# Nanobody mutations against a TfoX C-terminal domain-containing protein

The target is a TfoX C-terminal domain-containing protein.

Target sequence: MGELSKLPNIGPKVEEQLQEVGITTYEQLKEMGSQQAWLKIKAIDDSACMHRLLALEGAIQGIRKSELSVEKRAELKEFYNAANLTFRSKKDSM

Starting nanobody, numbered sequentially along the chain: EVQLLESGGGEVQPGGSLRLSCAASGFTSSLVVDHWYRQAPGKQREWVSTIFDNGATFYAESVKGRFTISRDNAKNTLYLQMSSLRAEDTAVYYCARFDVLPGGTSVWGQGTLVTVKP

Predicted complex (target, then binder):
Amino acid sequence: MGELSKLPNIGPKVEEQLQEVGITTYEQLKEMGSQQAWLKIKAIDDSACMHRLLALEGAIQGIRKSELSVEKRAELKEFYNAANLTFRSKKDSM
Amino acid sequence: EVQLLESGGGEVQPGGSLRLSCAASGFTSSLVVDHWYRQAPGKQREWVSTIFDNGATFYAESVKGRFTISRDNAKNTLYLQMSSLRAEDTAVYYCARFDVLPGGTSVWGQGTLVTVKP
């Protein structure tokens, strides 16, 4: 308990959310990947933002999210925008 | 009820190509995110590719330029076109579908083996 919060960028709240979606170890987080882990968190917490996605990727790489490459940031931004459009479209159709 | 069934795996030489298919059966919402993952012997399962409902595609760095994910919604089938295959691509490949609506679940296929032999 608390193993994930020792990773870069991961505090107690994000660790709790990861645990809620079945991710309790670094190896599980690395296997899932930042994008899928973020999607699962977004499904239980609509406030999950782009910075949380970056935080997860940095944690997997073992670096601060500010140290992510420009290329990785761009990739994650495109993923985030695509996911956000998908969520917004369905919510609006109620 | 919702099921995913992979096919198209097999043995191939380095540099070769394969096309994997993933047939979805049962009914799901119209807002899904589909993925390919793979698990090599002795390793953890790793993400390979994702396609969103709006058609946006994403790839792991290790497969960019060699693999293409696509989907035929009329046939409810997900594809992974693999080319320039390498020994390190040997793995069991899984498709997965995530429903992005509240309360959505992930459905996994049973896997199809791809072996790249010298």

All structures and binding effects described here come from computation, not experiment.

## CDR3 and CDR2 against the target's helices

Q: How does S106T, in the binder's CDR3, compare with the starting design?

A: It ranks higher and becomes the incumbent. The starting design cannot be placed reliably on the target, whereas Thr106 hydrogen-bonds to target Lys40. Threonine keeps serine's hydroxyl and adds a methyl group, which may help hold the side chain in position.

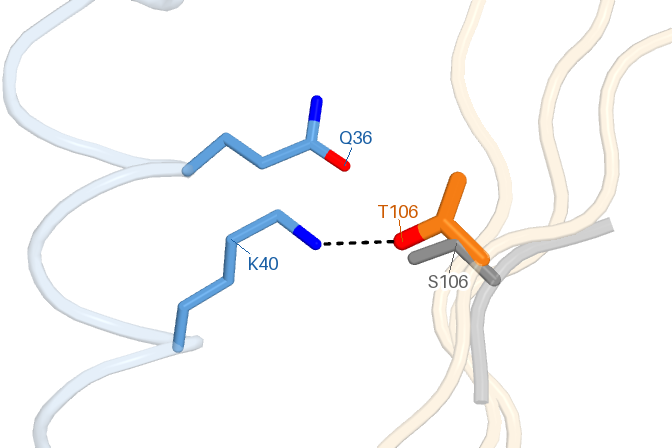
S106T near target Gln36 and Lys40, with the old side chain gray, the new one orange and target residues blue. Here and below, any dashes link polar atoms that lie close in one sampled model; the discussion ignores those that don't recur across predictions.

Q: What does F58T do in CDR2?

A: Predicted binding is stronger, and the mutation is kept. Binder Phe58 rests against target Glu78, Phe79 and Ala82, while Thr58 gives up Ala82. The smaller residue may let the neighboring framework settle: binder Trp47 and Glu61 gain contact with target Glu75, and binder Lys64 moves its salt bridge from Glu75 to Glu78.

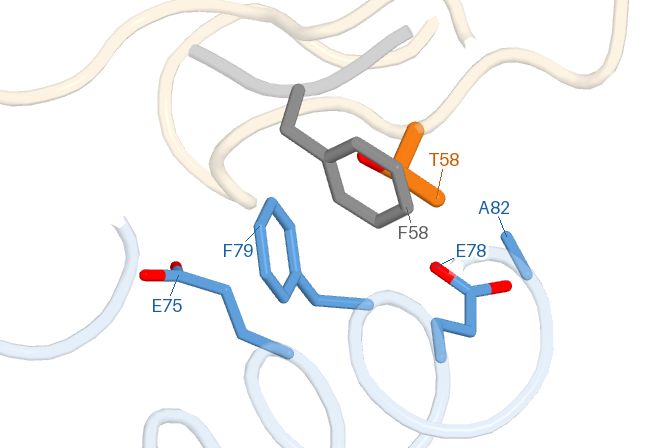
F58T beside target Glu75, Glu78, Phe79 and Ala82.

Q: How does T106E, which adds a negative charge to CDR3, fare?

A: It ranks lower, so Thr106 stays. In the incumbent, Thr106 now hydrogen-bonds to target Gln36. Glu106 trades that bond for contact with target Met32 and a salt bridge to Lys40, which perhaps fail to repay the cost of stripping water from a carboxylate.

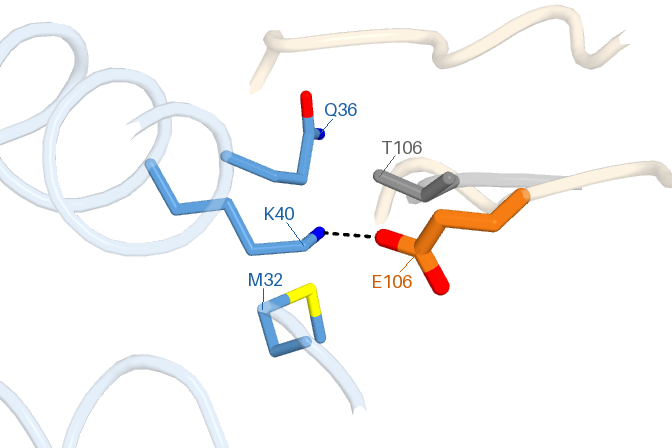
T106E with target Met32, Gln36 and Lys40.

Q: What follows when F52Y adds a hydroxyl to a CDR2 ring?

A: Predicted binding is far weaker. Binder Phe52 lies against target Phe79, Ala82 and Ala83, but with Tyr52 no reliable binding arrangement emerges. This nonpolar patch probably offers the hydroxyl neither room nor a partner.

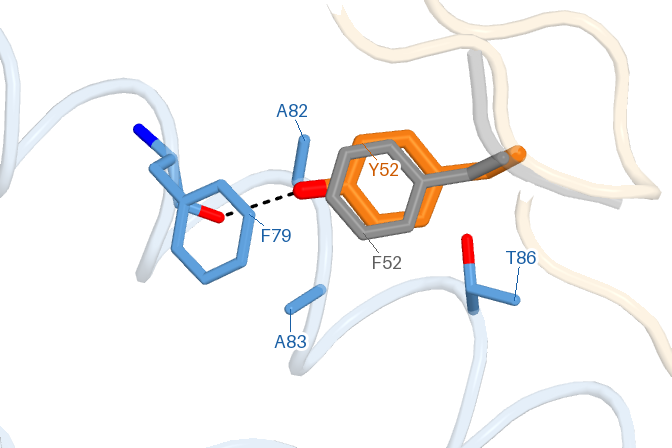
F52Y with target Phe79, Ala82, Ala83 and Thr86.

Q: And F52T, at the same position?

A: The calculation strongly disfavors it. Thr52 retains only target Ala82, and the binder shifts. Threonine seems too small to cover the hydrophobic surface beneath the phenyl ring.

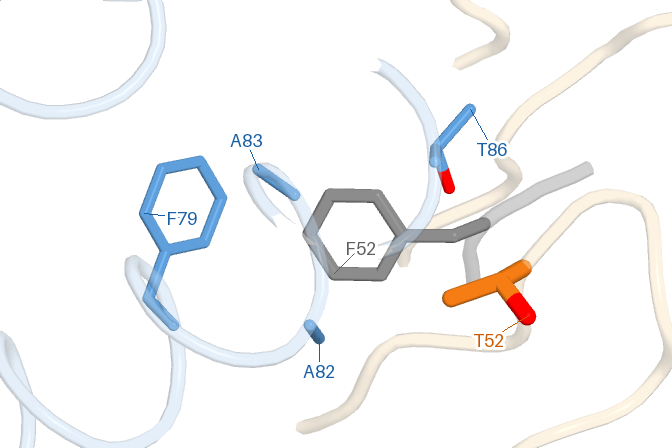
F52T with target Phe79, Ala82, Ala83 and Thr86.

Q: What is the effect of P102R in CDR3?

A: It is predicted to bind worse. Neither Pro102 nor Arg102 makes lasting contact with the target, and binder Tyr37 even gains a hydrogen bond to the backbone of target Met32. The contacts do not explain the result, though proline's rigidity may help shape the loop.

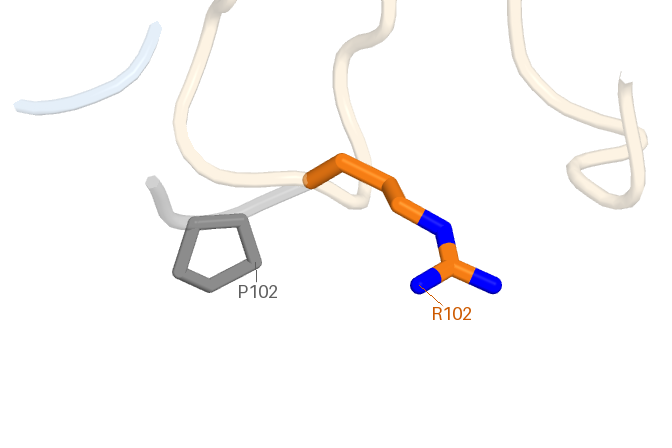
P102R, with the old binder laid onto the new pose.

Q: Where does T58H, in CDR2, rank?

A: Far lower than the incumbent. His58 meets target Glu78 and Phe79, as Thr58 does. Binder Tyr37 and Thr106 gain hydrogen bonds, but the backbone hydrogen bond between binder Glu61 and target Glu75 disappears. That bond is also absent with Phe58, suggesting that a ring here hinders the framework's approach.

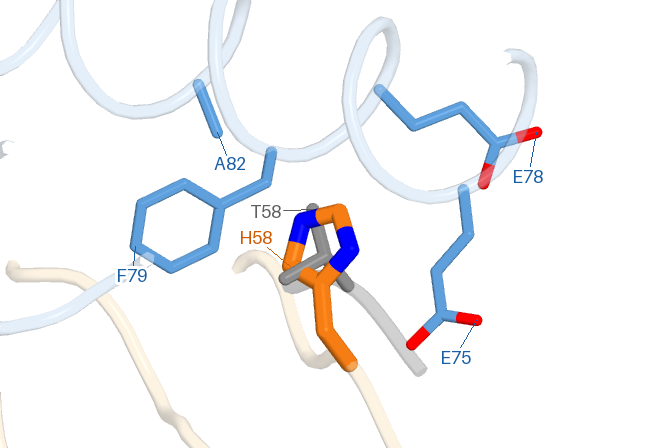
T58H beside target Glu75, Glu78, Phe79 and Ala82.

## CDR2 and the target surface from Glu78 to Lys90

Q: What happens when N54D turns a CDR2 amide into a carboxylate?

A: The design is predicted to bind better and becomes the incumbent. Binder Asn54 only grazes target Leu85 and Thr86, whereas Asp54, a good acceptor, hydrogen-bonds to Thr86. The binder also shifts: its Val33 reaches target Phe87, and its His35 and Tyr37 hydrogen-bond to target Gln36 and Gln35, respectively. Some packing is lost, including binder Phe52 against target Phe79, so the benefit may reflect the whole rearrangement.

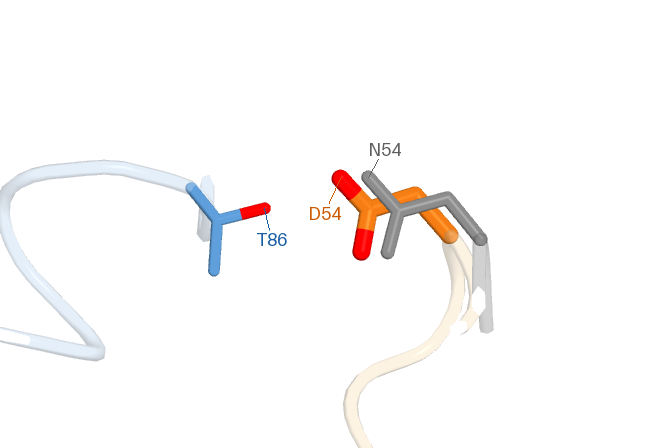
N54D near target Thr86, with the old binder laid onto the new pose.

Q: How does D53R, a charge reversal next door, compare?

A: It is far inferior by the score. Binder Asp53 sits against target Phe87 and forms a salt bridge with Lys90. Arg53 loses both interactions, merely brushing target Thr86 and Lys90 as the binder moves. Repulsion from the lysine may compound the loss.

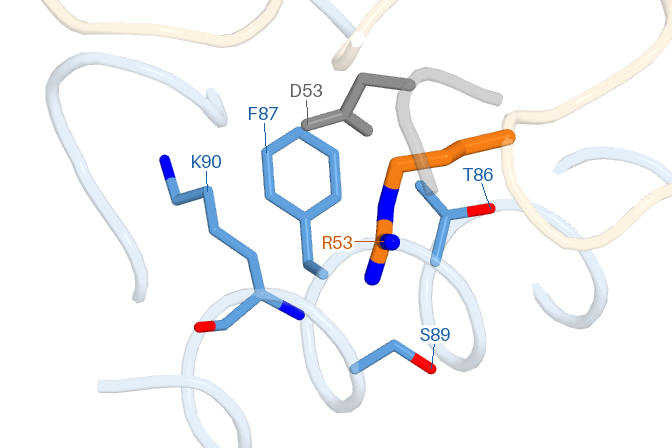
D53R with target Thr86, Phe87, Ser89 and Lys90.

Q: What about a large aromatic residue there, with D53W?

A: Predicted binding is about the same, and the incumbent keeps Asp53. Trp53 gives up the salt bridge but spreads over target Thr86, Phe87 and Lys90. Broad packing apparently can substitute for the charge pair.

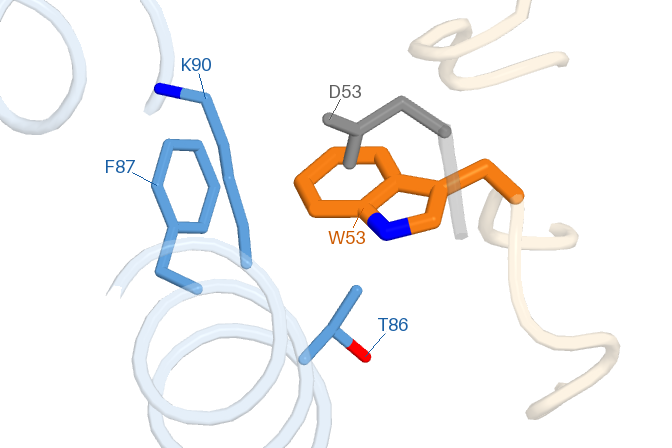
D53W with target Thr86, Phe87 and Lys90.

Q: How does D53E, with the same charge on a longer side chain, perform?

A: It ranks far lower. Glu53 touches target Lys90 without a salt bridge and leaves Phe87, while binder Asp54 loses its hydrogen bond to target Thr86. The extra methylene probably misplaces the carboxylate, so charge alone does not suffice.

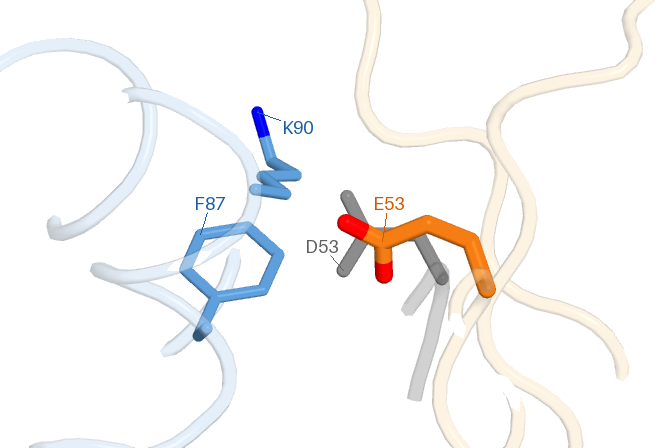
D53E with target Phe87 and Lys90.

Q: What does Y59K do at the end of CDR2?

A: Predicted binding is much weaker. Both Tyr59 and Lys59 only skim target Glu78, so direct contact offers no explanation. Elsewhere, binder His35 and Tyr37 lose hydrogen bonds to target Gln36, and binder Phe98 leaves target Ala43. The ring may support the nanobody's own structure.

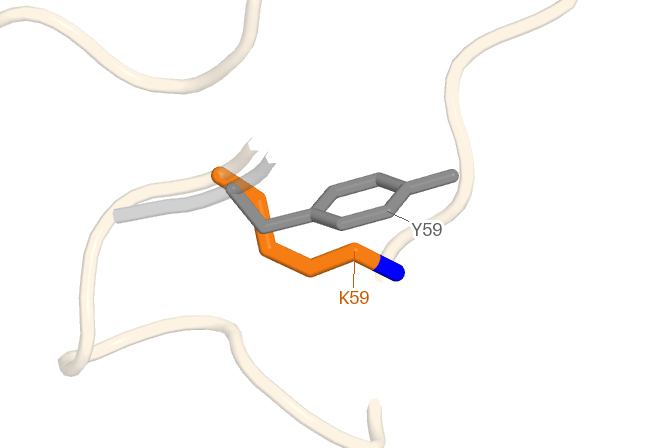
Close-up of Y59K in the binder.

Q: What comes of removing a CDR2 side chain with D54G?

A: The calculation disfavors it. Gly54 stays near target Thr86 but lacks the hydrogen bond, and binder Val33 loses target Leu39 and Phe87. Although other contacts form, the result supports the idea that Asp54 anchors this arrangement.

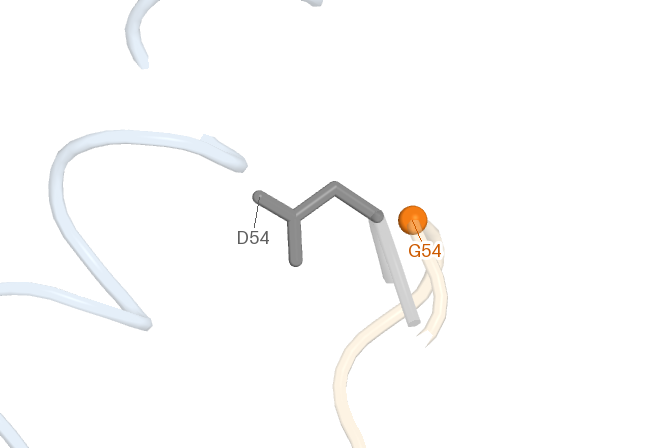
D54G, with the old binder laid onto the new pose.

Q: And the same substitution at its neighbor, D53G?

A: This variant is predicted to bind worse. Gly53 has only a faint contact with target Thr86, in place of the Phe87 packing and Lys90 salt bridge. Binder Leu31 picks up target Lys90, which may compensate in part.

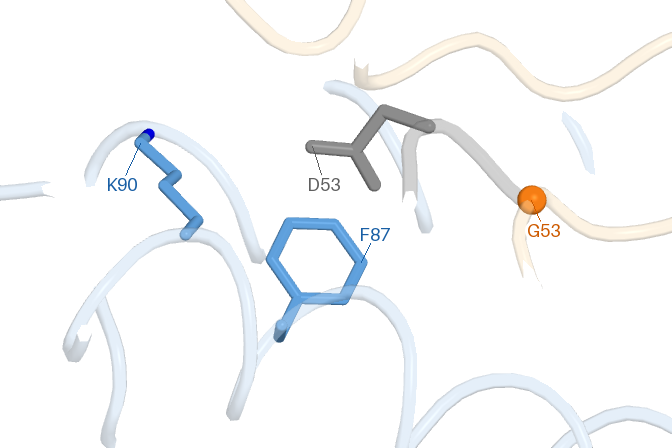
D53G with target Phe87 and Lys90.

Q: How does Y59F, which removes a hydroxyl, compare?

A: It ranks about level with the incumbent, which keeps Tyr59. Either ring makes only marginal contact with target Glu78. Taken with Y59K, this suggests that the ring matters and the hydroxyl is dispensable.

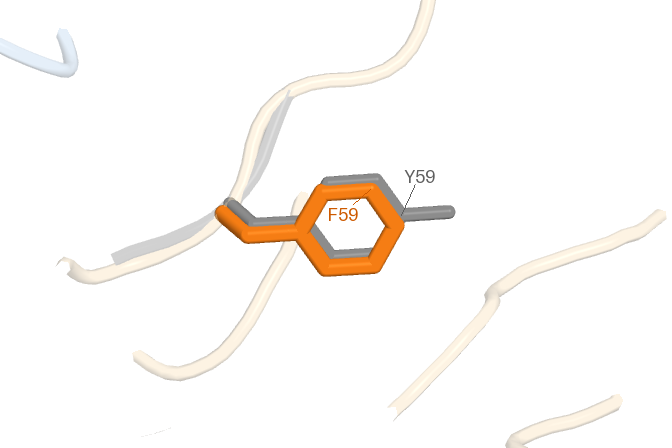
Close-up of Y59F in the binder.

Q: What happens when F52I swaps a ring for a branched hydrophobic side chain?

A: It is predicted to bind far worse. In the incumbent, Phe52 covers target Ala82, Ala83, Thr86 and Phe87; Ile52 reaches only Ala82 and Leu85, and the binder is displaced. Together with the tyrosine and threonine trials, this points to a need for a flat, wholly nonpolar ring.

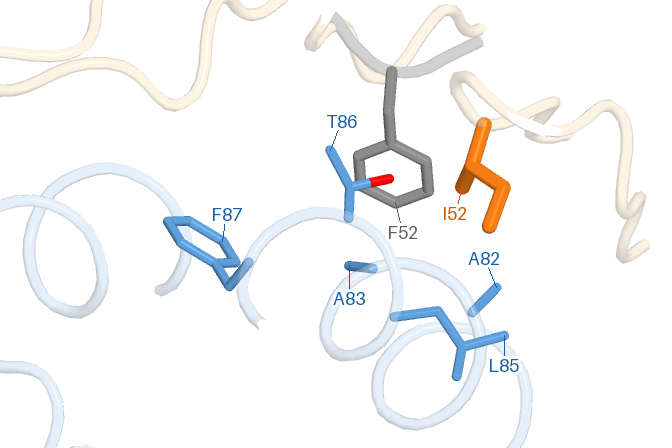
F52I with target Ala82, Ala83, Leu85, Thr86 and Phe87.

Q: How does D53L, similar in shape but uncharged, fare?

A: It is strongly disfavored by the calculation. Leu53 contacts target Thr86 and Ser89, with a backbone hydrogen bond to Thr86, but leaves Phe87 and Lys90 as the binder repositions. Of the residues tried here, only aspartate and tryptophan hold target Phe87, which may be why they rank above the rest.

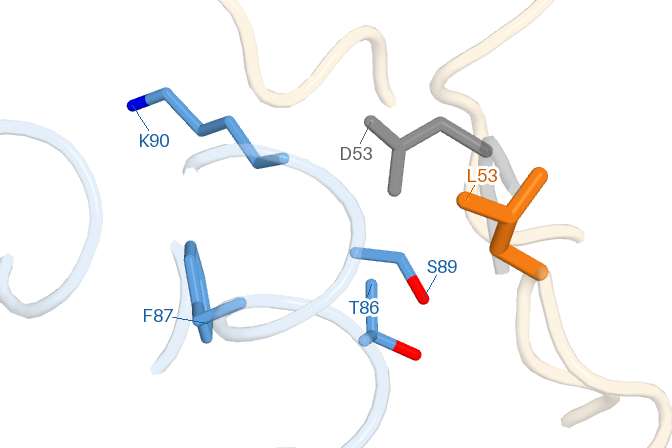
D53L with target Thr86, Phe87, Ser89 and Lys90.

## The CDR3 tip

Q: What is the effect of P102I?

A: Predicted binding is far weaker. In the incumbent, Pro102 now leans on target Met94. Ile102 instead lies at the edge of target Lys6, with the binder docked differently. Since arginine also ranks lower, in a design where proline has no lasting contact, loop shape is a plausible common cause.

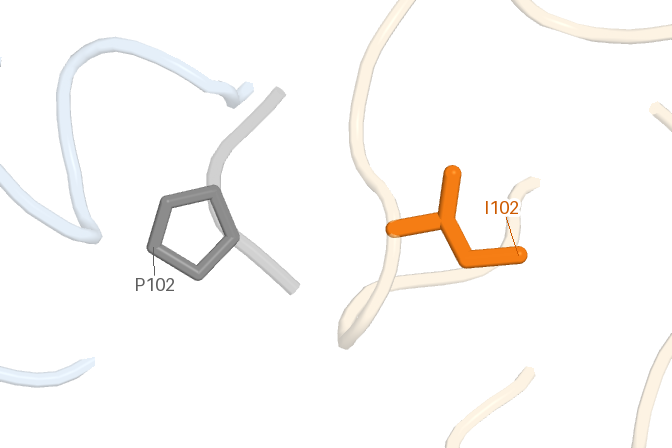
P102I, with the old binder laid onto the new pose.

## The whole interface

The highest-ranked design carries S106T, F58T and N54D. It is predicted to bind far better than the start, and its interface is modelled with confidence.

Final sequence: EVQLLESGGGEVQPGGSLRLSCAASGFTSSLVVDHWYRQAPGKQREWVSTIFDDGATTYAESVKGRFTISRDNAKNTLYLQMSSLRAEDTAVYYCARFDVLPGGTTVWGQGTLVTVKP

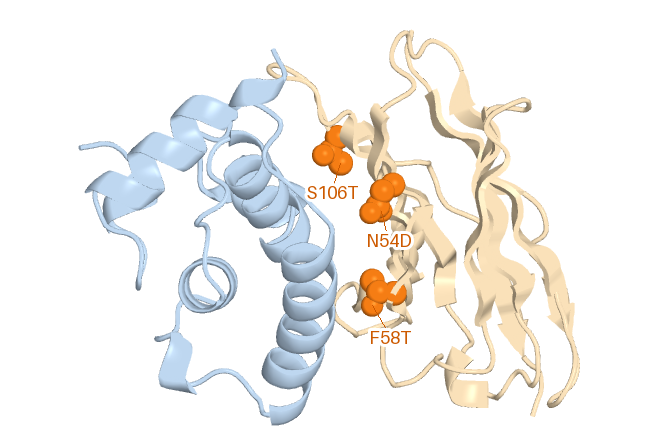
The final complex, with the target pale blue, the binder pale orange and the side chains that differ from the start as orange spheres.

The predictions favor a binder that covers both helical stretches of the site and the loop around target Phe87. On one side, binder His35 and Tyr37 hydrogen-bond to target Gln36, and binder Phe98 covers target Leu39, Lys40 and Ala43. Binder Trp47 spans target Gln35, Glu75, Glu78 and Phe79, while binder Lys64 pairs with Glu78. These binder positions are not varied, so their roles rest on modelled contacts alone.

In CDR2, the calculation favors phenylalanine at 52, aspartate or tryptophan at 53 against target Phe87, and aspartate at 54 to hydrogen-bond with target Thr86. It also prefers a compact threonine at 58 and an aromatic ring at 59. In CDR3, it favors proline at 102 and threonine at 106.

The predictions argue against rings at 58, lysine at 59, glutamate at 106, glycine at 53 or 54, and arginine or leucine at 53. They also caution against assuming that similar residues are interchangeable: F52Y and D53E each add only a small group, yet both sharply weaken predicted binding.